Q: The target is a DUF669 domain-containing protein: MSSAFEQLGTEALGFNSEVVAEVKEFTLLPAGVYPFVITNVEKGYTDVATAKIPANTPKAVITLEADGGDQGKNKVTERLYWIPSMMWKVSNVFIATGLAKPGEKFMANPDLLIGKTGQFELSHRLYEKNDGTQGTANEIKKFIQPKDDSFGGF

The starting minibinder is: NLFKNISEEDLNQFITLFKEYKSKSKKYGVSGKISSMSLDEVLKYISGFSKSKFDELYDLMKQDMEYMEYMQALKAQ

This is the structural model for those sequences.
């Protein structure tokens, strides 16, 4: 909005108001720690193999929405693989959401993750565009273990 | 011939990651099918991938690189 005078008279809109249809855009967030919510969990099996992760490995593709407050939101994905070499990443997500504690046995069922919240650190991944300029995207750097005194005296 | 399900931005991110993946695979002495491909070979390989399969390969390369770094950190302890 272009002027302070427009802000003074309009705190609510009537039901017959003409408004622009808004599309919430996901925005590049600065590097840092953000709260997240897991908005989707899709189970499957890998179709492609690498040296460390064979095909037909159980996987979960989780979608997380980071809340940057006034800076907007960003949607990122995390892919988790049920293979011993990658179970530390699965554990980090269950710990970050409070579904597990370090050293605790837990049921690693990815369906339990939907709707869960926690904190993670986002960073920037740089890439080269076709015109030679630099592109930038948010990337999950790590999941944050909840601290007991975060809820101390609750 | 065109990447019907893969945006130009996604493809640019893939190319950057693939170059990094080849470099780190060489640095850590890790060989594999994907890391041994040329850029032209990998682009042909992914031509016809669904977006889901493309995203999966992208992420698997990222996971391989993270695992290489993790294993290096353990050996340095």

A: All structures and mutation effects here are computed, not measured.

Q: What does tryptophan in place of the binder's Glu56, in helix 3, do?

A: Glu56 touches target Thr46, salt-bridges Lys59 and hydrogen-bonds the backbone of Asp47 and Val48. The modelled interaction gets much weaker. No reliable pose emerges, probably because a bulky, neutral ring cannot replace those polar links.

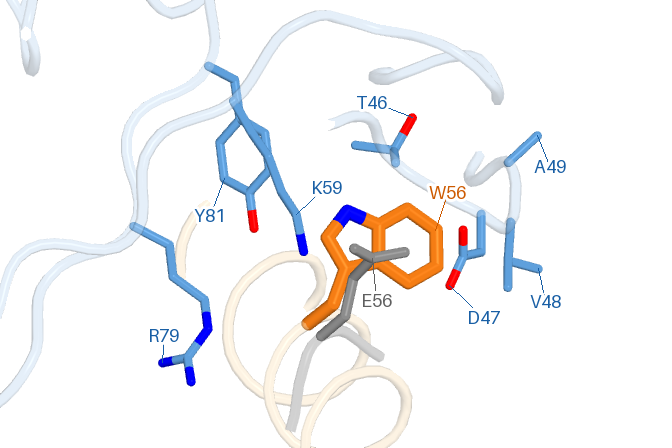
Tryptophan (orange) in place of Glu56 (gray), with target Asp47, Val48 and Lys59 in blue. These views use one predicted model apiece and draw its polar contacts as dashes; the discussion ignores those that don't recur across predictions.

Q: What about aspartate in place of Glu8, arginine in place of Gln13 and glutamine in place of Lys53?

A: The originals contact target Asn130, Tyr127 and Val48, respectively. This variant is predicted to bind worse. Its placement is uncertain, and no single mutation can be blamed.

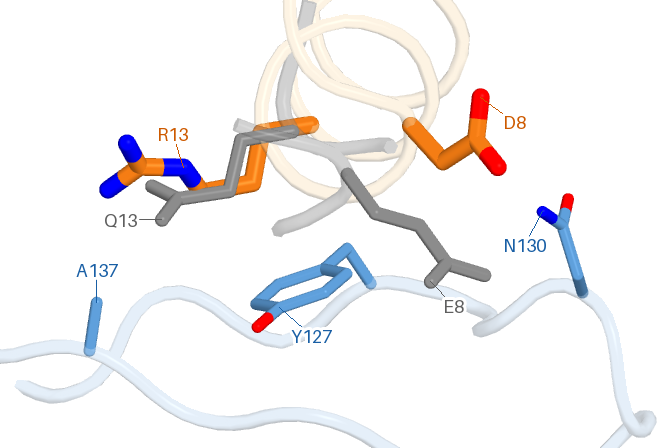
Aspartate in place of Glu8 and arginine in place of Gln13, with target Tyr127 and Asn130.

Q: And aspartate in place of Ser52?

A: This helix 3 serine only grazes target Arg79. The mutation is predicted to improve binding and gives the new running best. Asp52 salt-bridges target Lys59 and Arg79, suggesting that an acid suits this positive patch.

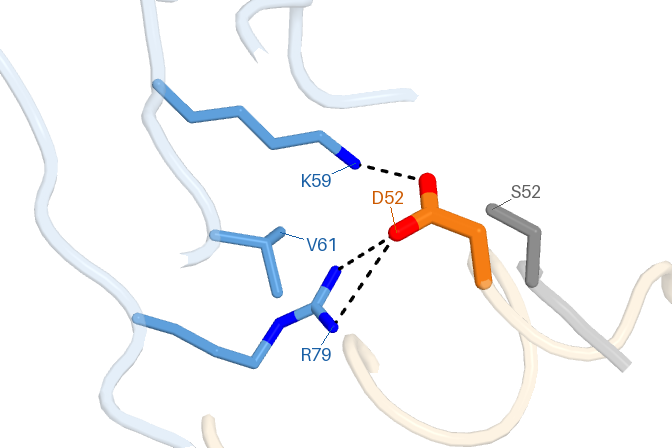
Aspartate in place of Ser52, with target Lys59 and Arg79.

Q: Glutamine in place of Glu9, isoleucine in place of Glu56 and glycine in place of Leu60?

A: Glu9 hydrogen-bonds target Tyr127, Glu56 pairs with target Lys59 and Arg79, and Leu60 rests against target Val48, Thr50, Ile53 and Tyr81. The combination is computed to be strongly unfavorable. No dependable pose results, plausibly because charge pairing and hydrophobic packing disappear together.

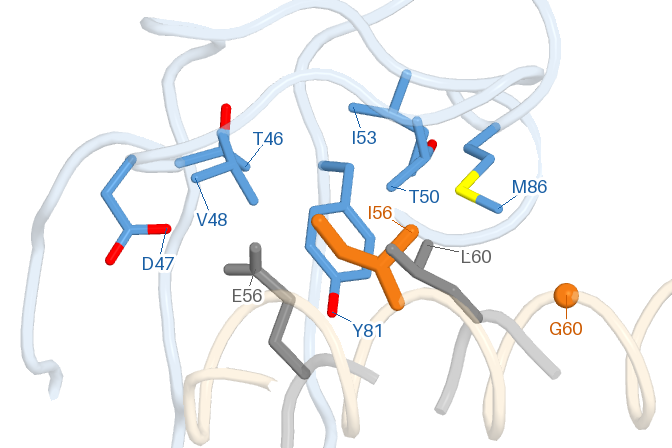
Isoleucine in place of Glu56 and glycine in place of Leu60, with target Val48, Ile53 and Tyr81.

Q: How does glycine in place of Asn12 fare?

A: Asn12, in helix 1, lies against target Tyr127 and Lys129. Predicted binding gets worse. Glycine merely brushes target Tyr127 and Glu128, so lost packing is a likely cause, perhaps alongside a looser helix.

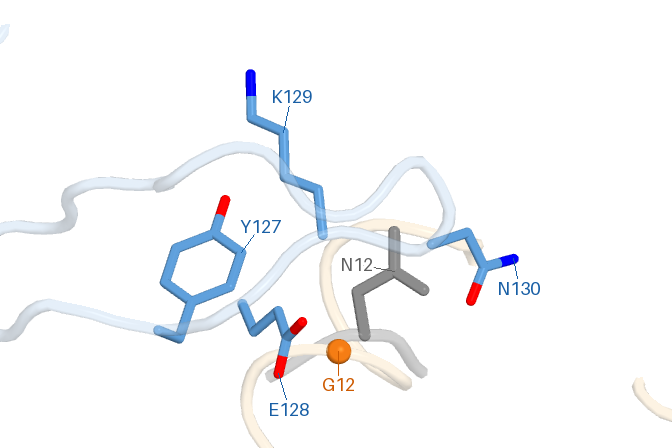
Glycine in place of Asn12, with target Tyr127, Glu128 and Lys129.

Q: Alanine in place of Asp59?

A: Asp59 touches target Arg79 and hydrogen-bonds Tyr81. The mutation is predicted to impair binding. Alanine keeps the first contact but cannot form the bond, which may matter in this setting.

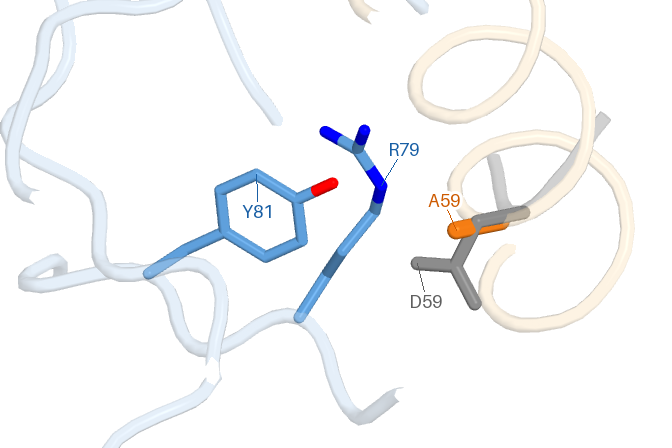
Alanine in place of Asp59, with target Arg79 and Tyr81.

Q: What happens with tyrosine in place of Leu60?

A: Leu60 sits among target Val48, Thr50, Ile53 and Tyr81. The modelled interaction weakens. Tyrosine meets target Ala51 and Lys52 instead, suggesting that its rigid ring fits the original site poorly.

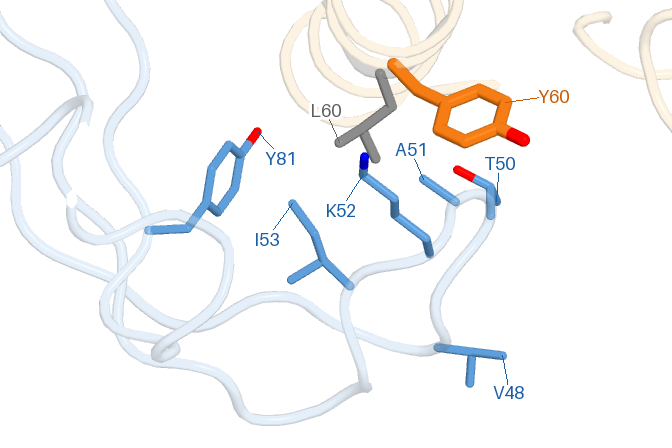
Tyrosine in place of Leu60, with target Val48, Ala51, Lys52 and Ile53.

Q: And tryptophan in place of Gln13?

A: Gln13 leans on target Tyr127. This variant is predicted to bind far worse. Tryptophan spreads across target Arg125, Leu126, Tyr127, Thr136 and Ala137, while binder Lys62 stops packing against target Arg125. These contacts do not readily explain so large a drop.

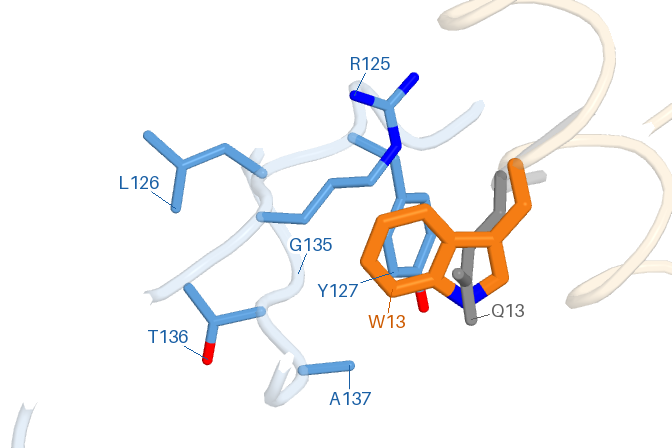
Tryptophan in place of Gln13, with target Arg125, Tyr127 and Ala137.

Q: Methionine in place of Glu9, glutamate in place of Asp52 and asparagine in place of Leu60?

A: Glu9 bonds to target Tyr127, Asp52 pairs with target Lys59 and Arg79, and Leu60 covers the patch around target Ile53. Together, the mutations are computed to be unfavorable. Met9 loses the hydrogen bond, Glu52 keeps both salt bridges but drops a backbone bond, and Asn60 hydrogen-bonds target Val48 and Tyr81. Polarity in a largely hydrophobic site may be costly, but the effects are inseparable.

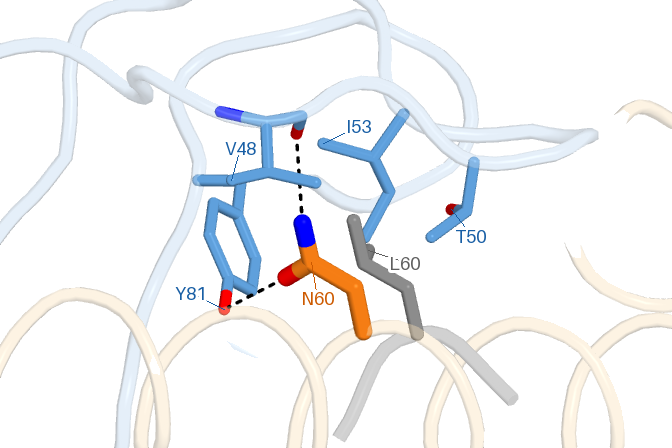
Asparagine in place of Leu60, with target Val48, Ile53 and Tyr81.

Q: What about methionine in place of Leu60?

A: Leucine contacts target Val48, Thr50, Ile53 and Tyr81. The modelled interaction gets much stronger, making this the running best. Methionine keeps those partners and adds target Thr46 and Ala49, probably because its flexible, unbranched chain follows the surface better.

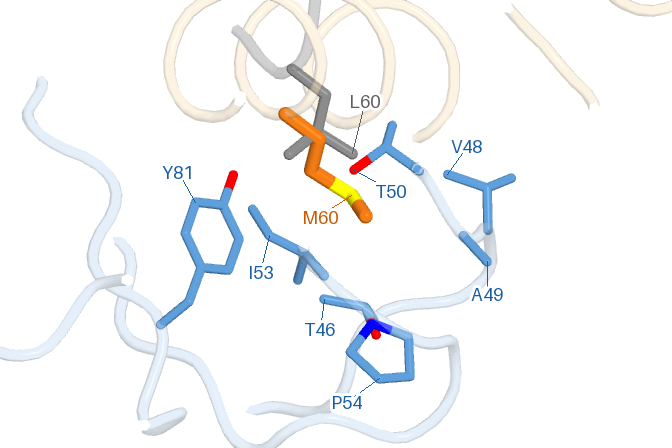
Methionine in place of Leu60, with target Thr46, Ala49, Ile53 and Tyr81.

Q: Tyrosine in place of Asp64?

A: Asp64 hydrogen-bonds a target loop at Thr50 and the backbone of Ala51 and Lys52. The mutation is predicted to impair binding severely. Tyrosine only rests against target Lys52, so the lost bonds are the likely cause.

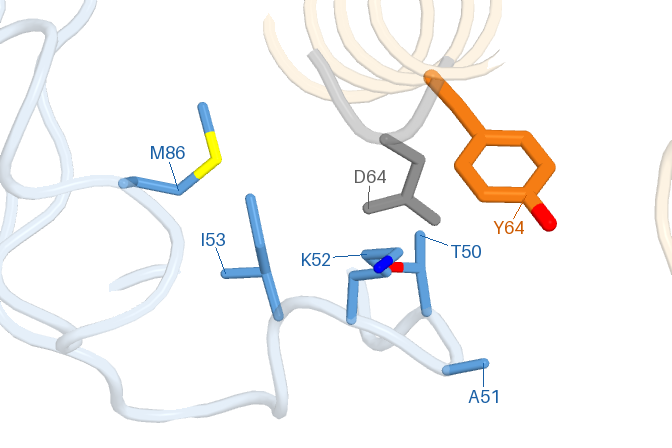
Tyrosine in place of Asp64, with target Thr50, Ala51 and Lys52.

Q: How about aspartate in place of Glu66?

A: Glu66 touches target Trp88 and salt-bridges Lys89. Predicted binding is about the same, and the running best stays. Aspartate retains both partners, so the shorter acid apparently suffices.

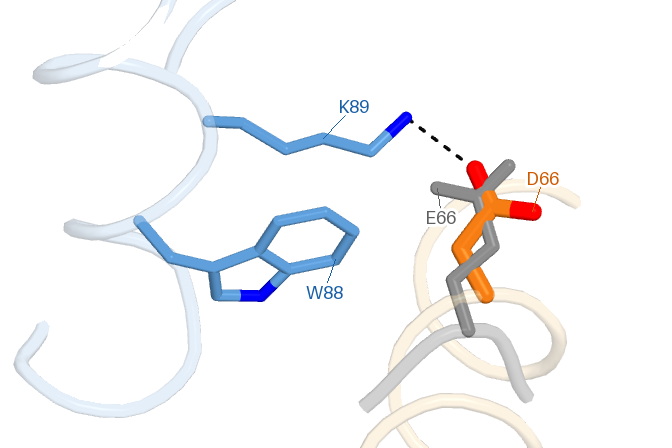
Aspartate in place of Glu66, with target Trp88 and Lys89.

Q: Tyrosine in place of Val30, glutamine in place of Asp59 and phenylalanine in place of Tyr70?

A: Val30, in a loop, touches target Lys52; Asp59 contacts target Arg79 and Tyr81; Tyr70 has no consistent partner. The modelled interaction hardly changes, so none is kept. Tyr30 retains its contact, Phe70 gains none, and Gln59 loses the bond to target Tyr81. A salt bridge from binder Glu56 to target Arg79 may compensate.

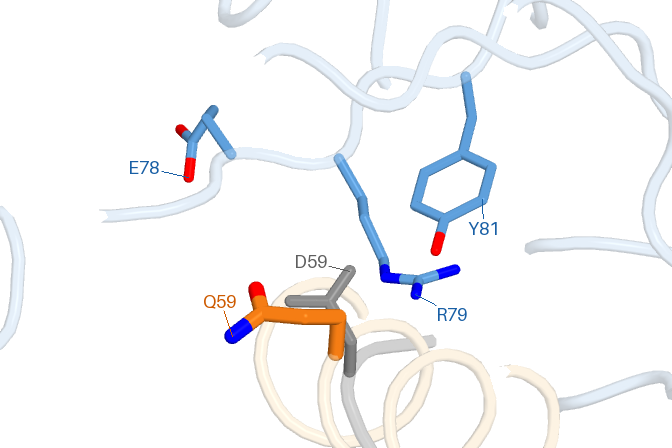
Glutamine in place of Asp59, with target Arg79 and Tyr81.

Q: And serine in place of Asp64?

A: Asp64 holds target Thr50, Ala51 and Lys52. The mutation is computed to be highly unfavorable. Serine makes no lasting contact, presumably being too short to span the loop.

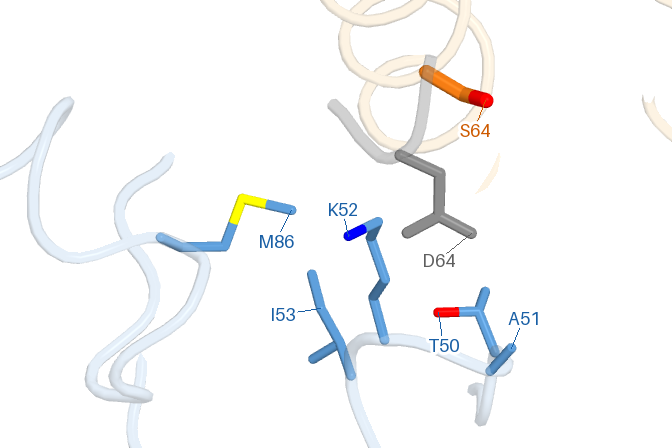
Serine in place of Asp64, with target Thr50, Ala51 and Lys52.

Q: Alanine in place of Asp59, serine in place of Gln63 and leucine in place of Tyr67?

A: Asp59 contacts target Arg79 and Tyr81; Gln63 meets those plus target Met86 and Lys89; Tyr67 touches target Lys52, Ser85 and Met86. This variant is predicted to bind better and becomes the running best. Ala59 keeps target Arg79, Ser63 keeps target Tyr81 and Met86, and Leu67 keeps tyrosine's partners. Binder Glu56 now bonds to target Arg79 and Tyr81, perhaps offsetting alanine's earlier cost. Smaller side chains may let the helix settle, but no mutation earns individual credit.

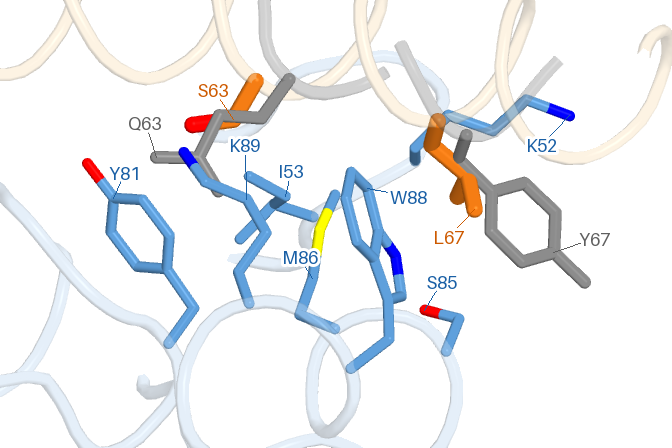
Serine in place of Gln63 and leucine in place of Tyr67, with target Lys52, Tyr81 and Met86.

Q: What does serine in place of Asp64 do in this background?

A: Asp64 still bonds to target Thr50, Ala51 and Lys52. The modelled interaction gets far weaker. Serine hydrogen-bonds target Thr50 and touches Lys52 but misses the backbone bonds, suggesting that these matter most.

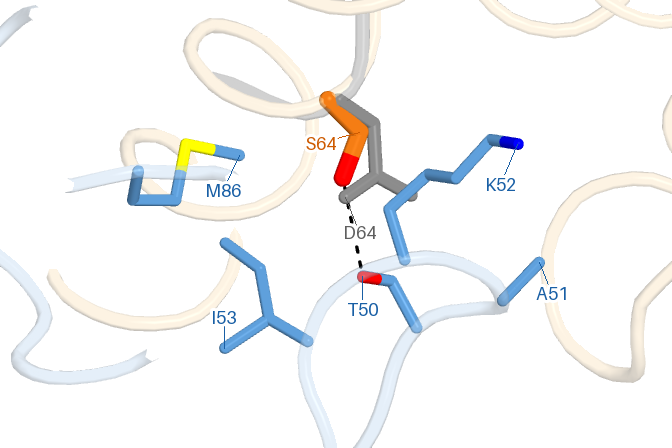
Serine in place of Asp64, with target Thr50, Ala51 and Lys52.

Q: Which design is best overall?

A: The one carrying Asp52, Ala59, Met60, Ser63 and Leu67, which has a confidently modelled interface and is predicted to bind far better than the start: NLFKNISEEDLNQFITLFKEYKSKSKKYGVSGKISSMSLDEVLKYISGFSKDKFDELYAMMKSDMELMEYMQALKAQ

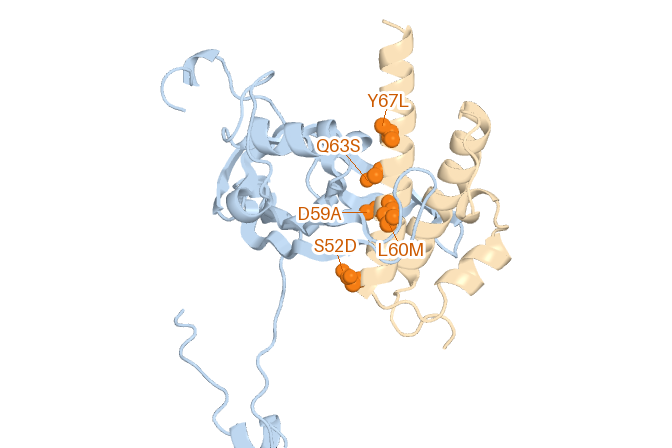
The final complex, with the target pale blue, the binder pale orange and mutated side chains as orange spheres.

Q: What does this target want from a binder?

A: On helix 3, the predictions favor flexible, hydrophobic methionine at 60, aspartate at 64 for the target's loop backbone, and acids at 52 and 56 facing target Lys59 and Arg79. Either acid serves at 66, and smaller residues at 59, 63 and 67 are favored as a set. On helix 1, they favor keeping Asn12 and Gln13 against target Tyr127.

They disfavor tryptophan at binder positions 13 and 56, tyrosine at 60 and 64, serine at 64, glycine at 12, and alanine at 59 on its own.